The target was ribosome-associated protein Y (PSrp-1) from Bacteroidota, possibly a single domain of it. The site lay across the face of a β-sheet, taking in nearby loops and part of a helix.

Target sequence: MKITVQAMGLTPHQPLEEYLDKKLNKLDTFYDKILECQVFLKVENTSEKENKTTEIILAVPGDDIVVKKTCATFEEAIDKCYDIAKKLLIKKKEKN

Starting design, a helical minibinder of 64 residues: SLTARFIYHMHLAKKRGLEGVTPEEKEMFREFDRALRREDNEEINRLFRKYRPLVEEFVRREEQ

Folding the sequences together gives this model.
């Protein structure tokens, strides 16, 4: 699956990029028609501890899947986005 | 995808203080922002259908 990562105002280090790639490529096992995956990483301009946002857009036939989570770390946000995306992909497959 | 391109350009427009964004586009952004905060994927897709021509025009303009 093609995964594109855009970090808005930051440079993700290699372990984060590897975590993203390994985690999100597992989504292909739940739905075989993912055309591409776009990831946005950003730190929100706030004093709050939970300010690391991950936004994932899965291009699929029909309506795209969009999930967004803001957490204390990018890894946590990625995990939560993955869980939601997985459920939505399974639901989309069952409706077909 | 159009979805990913729209979201990217919407975030950039918001970072520049919505300069050059029309009143209709600002209302559209507010509805999308609300749906994204609520993690309501069904509403997000409904909004894409509701605002399809406006989304297309906004993305086209941003990518010129």
């Amino acid at each position: 699956m093609k995964i594109t990562v855009q970090a808005m105002g930051l440079t993700p280090h290699q372990p984060l990029e590897e975590y993203l790639d390994k985690k999100l490529n597992k989504l292909d096992t739940f739905y075989d028609k993912i055309l591409e995956c776009q990831v946005f990483l950003k730190v929100e301009n706030t004093s709050e501890k939970e300010n690391k946002t991950t936004e994932i857009i899965l291009a699929v036939p029909g309506d795209d899947i969009v999930v967004k989570k803001t957490c204390a770390t990018f890894e946590e946000a990625i995990d939560k986005c993955y869980d939601i995306a997985k459920k939505l992909l399974i639901k989309k497959k069952e409706k077909n | 995808s159009l979805t990913a391109r729209f979201i990217y350009h919407m975030h950039l427009a918001k970072k520049r203080g919505l300069e050059g964004v029309t009143p209709e586009e600002k209302e559209m952004f507010r509805e999308f922002d609300r749906a994204l905060r609520r993690e309501d994927n069904e509403e997000i897709n409904r909004l894409f259908r509701k605002y399809r021509p406006l989304v297309e025009e906004f993305v086209r303009r941003e990518e010129q």

Every structure and binding outcome described here was computed, and none was measured.

At the start, binder helix 1 lay against target M8, F40, I57 and V66, while helix 3 and the loop before it followed the target from D63 to K69. Each round made substitutions in the binder, working from the best design so far, the incumbent.

Round 1 tried L12V/E39F. Binder L12 had rested on target M8, and binder E39 had formed a salt bridge with target K69. The variant scored below the starting design and was dropped. It could not be placed reliably on the target, so the costs of a shorter hydrophobic side chain and a lost charge pair were only conjecture.

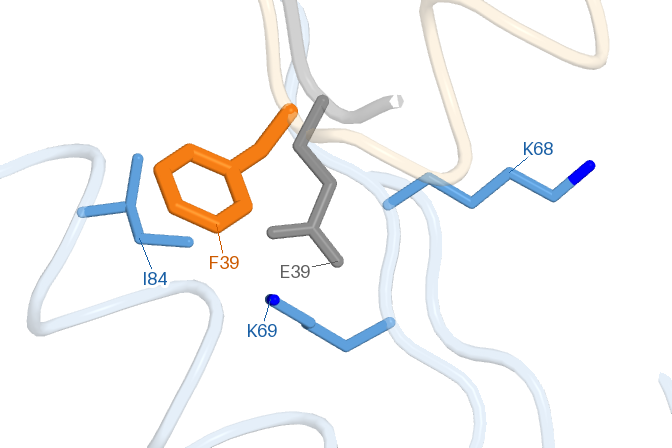
E39F beside target K68, K69 and I84, with the old side chain in gray, the new one in orange and target residues in blue. Only one of the repeated predictions is pictured each time, with dashes for its possible hydrogen bonds; the discussion ignores those that don't recur across predictions.

In round 2, N41I/I44M replaced an asparagine that hydrogen-bonded to the backbone of target V66 and touched L88, along with an isoleucine lying against V66. This gave a poorer predicted binder, and the incumbent stayed. Its position on the target was uncertain, but an isoleucine side chain cannot make the hydrogen bond at position 41, which may have mattered.

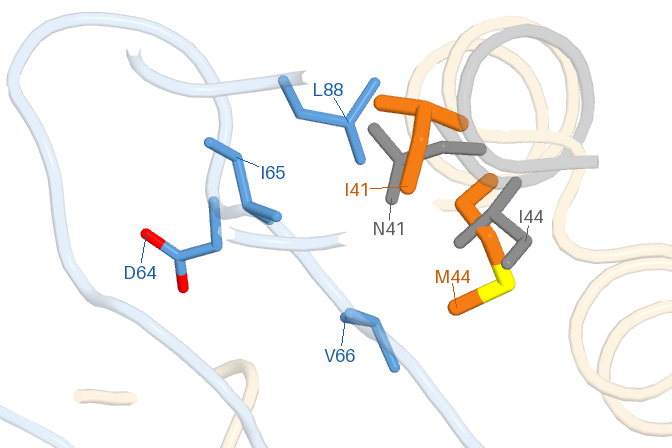
N41I/I44M with target D64, I65, V66 and L88.

Round 3 introduced T3L/N45H. Binder T3 had touched target I57 and hydrogen-bonded to D64, while binder N45 had met target D63 and bonded to the D64 backbone. The variant scored about level with the incumbent and was not kept. H45 preserved the backbone bond, but L3 only grazed the target. Gains and losses elsewhere may have cancelled.

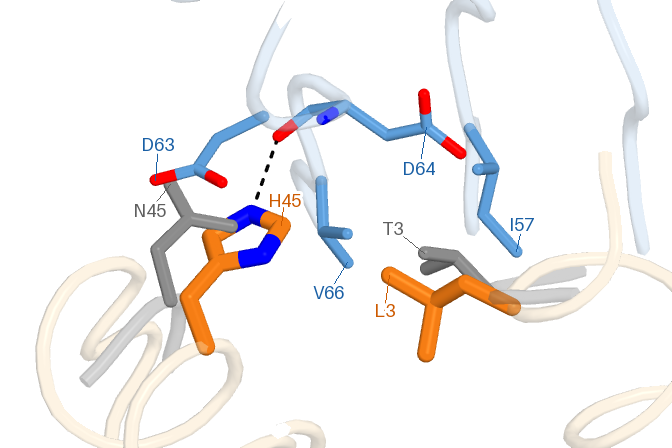
T3L/N45H with target I57, D63, D64 and V66.

Y8L/K15I followed in round 4. Binder Y8 had lain across target Q6, M8 and F40, whereas K15 had no lasting partner. Predicted binding was essentially unchanged, so the starting design remained. L8 lost target M8 but still reached Q6 and F40, apparently enough in this setting, and I15 found no steady contact.

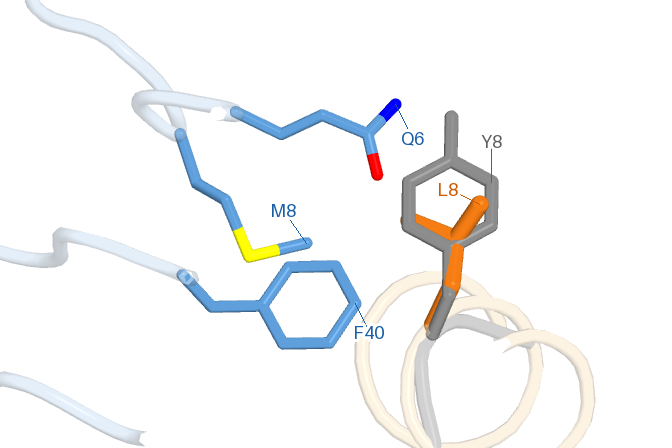
Y8L with target Q6, M8 and F40.

Round 5 tested E39N/N41Q, changing the glutamate paired with target K69 and the asparagine bonded to the target V66 backbone. The design scored far above the start and became the incumbent. N39 exchanged the salt bridge for a hydrogen bond to the backbone of target K68 and contact with I84, while Q41 kept its predecessor's contacts. Binder L36 also settled against target V66 as binder I44 drew back. Amides can pair with the exposed backbone of a strand, a plausible source of the gain, though neither substitution was tested alone.

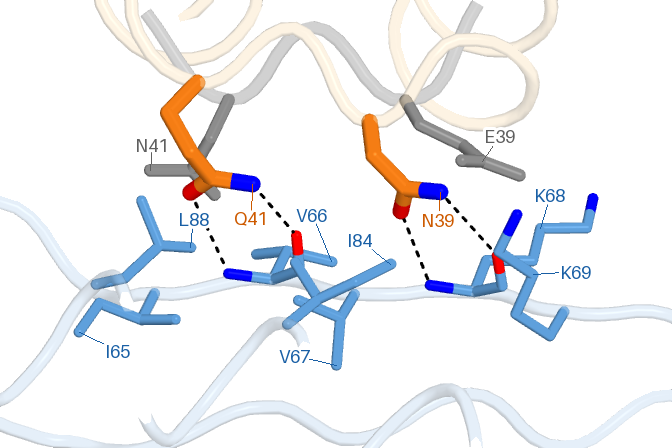
E39N/N41Q with target V66, K68, K69, I84 and L88.

In round 6, Y8L/L36K altered the tyrosine covering target Q6, M8 and F40 and the leucine on target V66. The result, a far poorer predicted binder, was discarded. L8 retained only target F40. K36 formed a salt bridge with target E55 but came near the positive K68. Because Y8L had been tolerated in round 4, either the lysine or the changed surroundings may have been responsible.

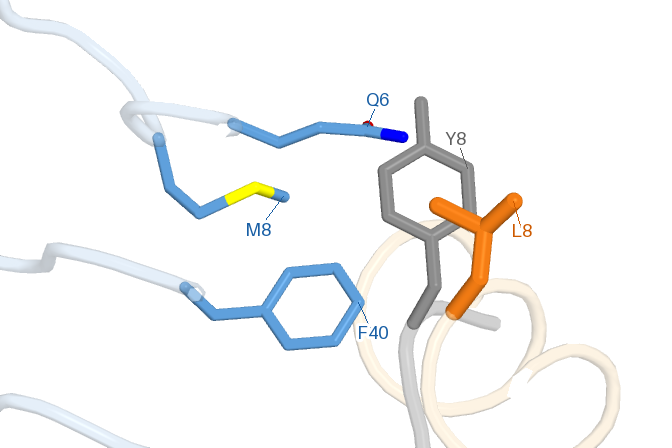
Y8L beside target Q6, M8 and F40.

Round 7 made N39W/N45R, at two asparagines that hydrogen-bonded to the target K68 backbone and to target D63, respectively. It scored far below the incumbent, which was retained. No dependable arrangement of the complex emerged. The loss of the small amides or the added bulk could have been the cause.

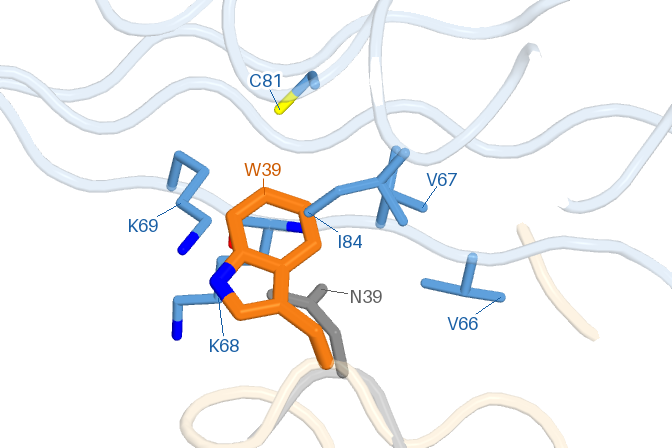
N39W overlaid on the incumbent's pose, with target V66, V67, K68, K69, C81 and I84.

Round 8 combined H11Y/N39E. Binder H11 had touched target M8 and hydrogen-bonded to E55, and binder N39 had held the target K68 backbone. The pair scored below the incumbent and was set aside. Y11 reached target M8 and K42 without bonding to E55, and E39 returned to target K69. That salt bridge seemed not to repay the lost hydrogen bonds.

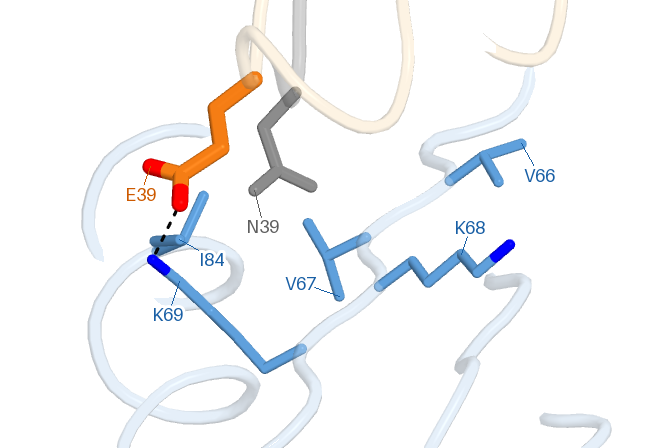
N39E with target K68, K69 and I84.

I44M/R49G, in round 9, changed residues that by then only brushed target V66 and D63, respectively. This was a poorer predicted binder, and neither substitution was kept. M44 made fuller contact with target V66, and G49 had no steady partner. The contacts did not explain the decline, although glycine may have destabilized helix 3.

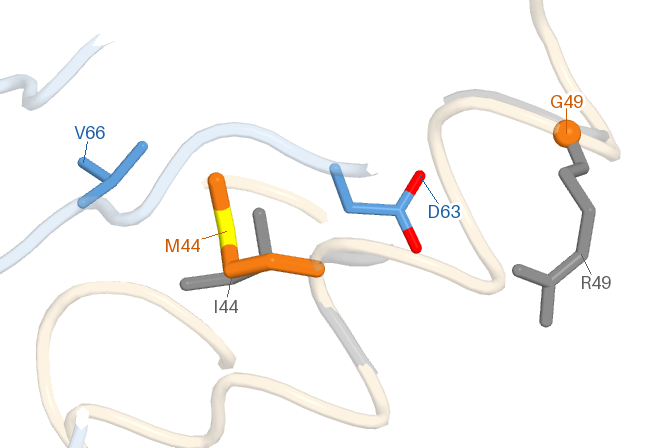
I44M/R49G with target D63 and V66.

Round 10 tried L36R/N45H, where the leucine had leaned on target V66 and the asparagine had bonded to target D63. Scoring far above the incumbent, the variant took its place. R36 formed a salt bridge with target E55 despite the nearby K68, H45 bonded to the target D64 backbone, and binder I44 regained target V66. Lysine had bridged to E55 in round 6 as well, so charge alone was an incomplete explanation. Arginine's broader hydrogen-bonding group may have fitted better, or the accompanying substitutions may have made the difference.

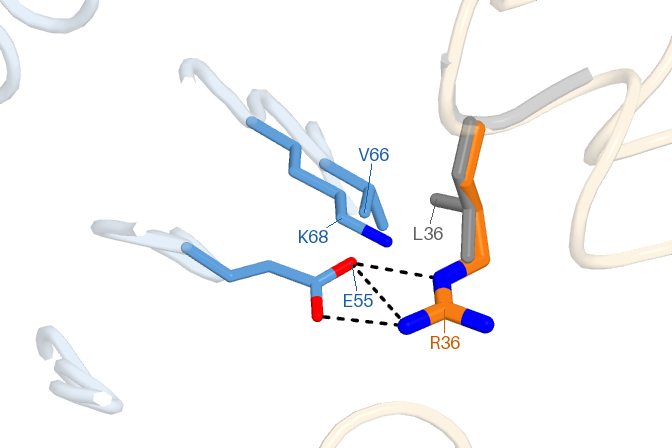
L36R with target E55, V66 and K68.

In round 11 came H11Y/K15M. Binder H11 now touched target F40 and bonded to E55, while binder K15 skimmed target M8 and G9. The design was a better predicted binder and became the incumbent. Y11 lay against target M8, F40 and K42 and, unlike in round 8, bonded to E55. M15 added contact with target M8. Fuller cover of this largely nonpolar patch, with the hydrogen bond intact, probably helped.

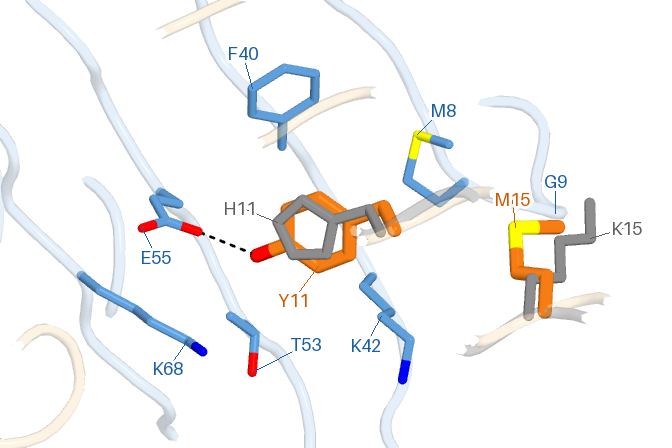
H11Y/K15M with target M8, G9, F40, K42 and E55.

Round 12 applied Y11R/R36M to the tyrosine on target M8, F40 and K42 and to the arginine that shared target E55 with it. The variant fell far below the incumbent and was dropped. R11 took over the salt bridge, close to target K68, but lost F40 and K42, while M36 rested on target V66. Relocating the charge apparently could not make up for the missing ring.

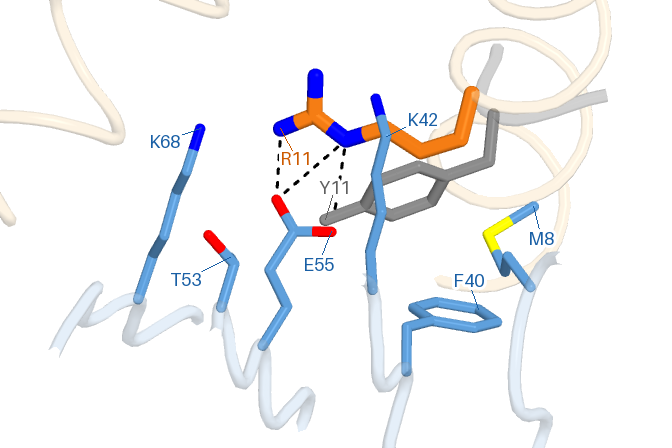
Y11R with target M8, F40, K42, E55 and K68.

Round 13 tested I7F/R36H. Binder I7 had sat among target F40, E55, I57 and V66, and binder R36 had paired with target E55. This far poorer predicted binder was not kept. F7 touched only target I57 and V66, H36 made no salt bridge, and binder Y11 lost target F40. The phenyl ring may have fitted badly, compounding the loss of charge.

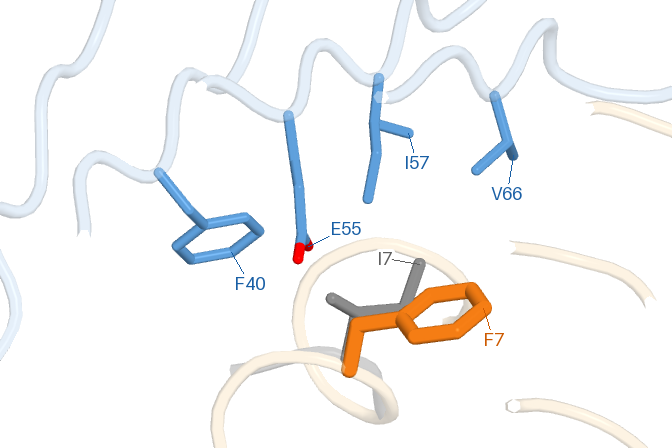
I7F with target F40, E55, I57 and V66.

For round 14, M15L/R36Q replaced the methionine on target M8 and the arginine bridging to target E55. It scored far below the incumbent, which stood. L15 still touched target M8, and Q36 made a neutral hydrogen bond to target E55. The missing charge pair was the likelier cause, though the leucine could have contributed.

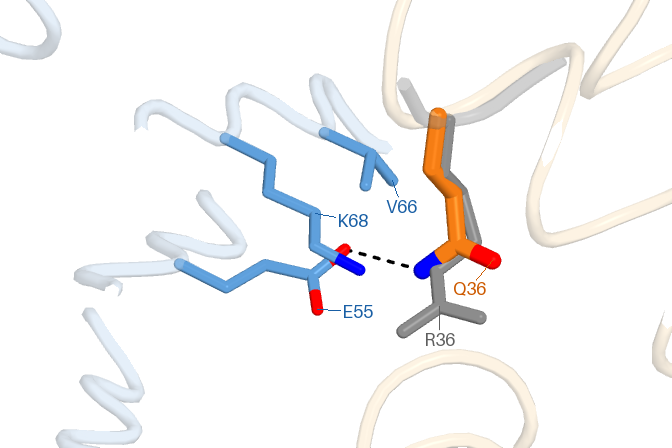
R36Q with target E55, V66 and K68.

Round 15 introduced I7V/N39F, at the isoleucine amid target F40, E55, I57 and V66 and the asparagine bonded to the target K68 backbone. The outcome was a far poorer predicted binder, leaving the incumbent in place. V7 no longer reached target E55 or V66. F39 lay against target K68, K69 and I84, but this packing seemingly could not offset the lost hydrogen bond and the shorter side chain at position 7.

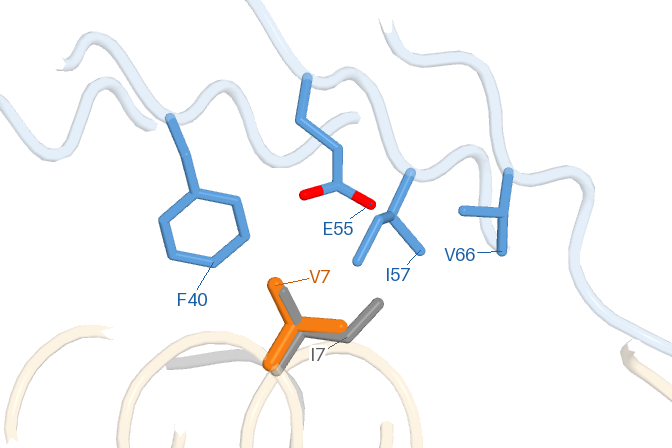
I7V with target F40, E55, I57 and V66.

In round 16, R36M/H45Q changed the arginine paired with target E55 and the histidine that touched target D63 and bonded to the D64 backbone. The variant scored below the incumbent and was not adopted. Q45 kept the histidine's contacts, but M36 merely rested on target E55 and V66, and binder I44 lost target V66. This again suggested a role for the arginine's salt bridge.

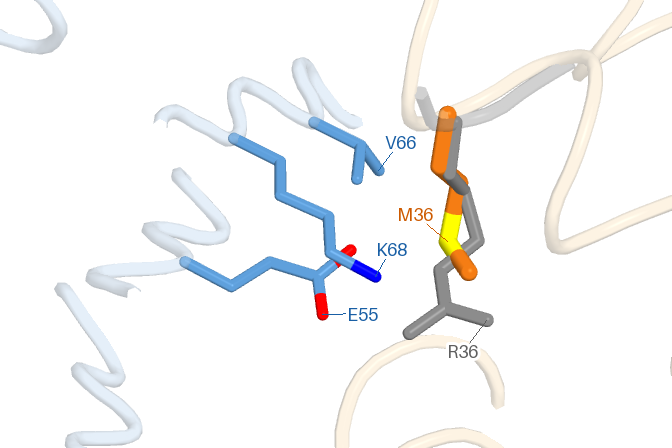
R36M with target E55, V66 and K68.

The best design was that of round 11, carrying H11Y/K15M/L36R/E39N/N41Q/N45H. It scored far above the start, and its interface was predicted with confidence.

Final sequence: SLTARFIYHMYLAKMRGLEGVTPEEKEMFREFDRARRRNDQEEIHRLFRKYRPLVEEFVRREEQ

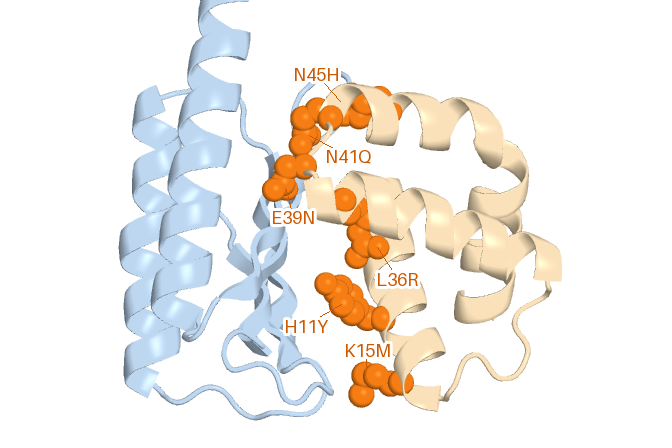
The final complex, with the target in pale blue, the binder in pale orange and side chains that differ from the start as orange spheres.

Because substitutions came in pairs, the preferences of single positions remained inferences. On binder helix 1, the predictions favored nonpolar cover of the sheet: isoleucine at 7 among target F40, I57 and V66, tyrosine at 11 reaching both target F40 and E55, and binder Y8, L12 and M15 around target M8. On helix 2 they favored arginine at 36, paired with target E55. Along the target's exposed backbone they favored hydrogen-bonding side chains, with binder N39, Q41 and H45 meeting target K68, V66 and D64, respectively. They disfavored designs that replaced R36 with a neutral residue, enlarged or shortened I7, exchanged Y11 for arginine, put an aromatic ring or glutamate at 39 or isoleucine at 41, or placed glycine at 49 in helix 3.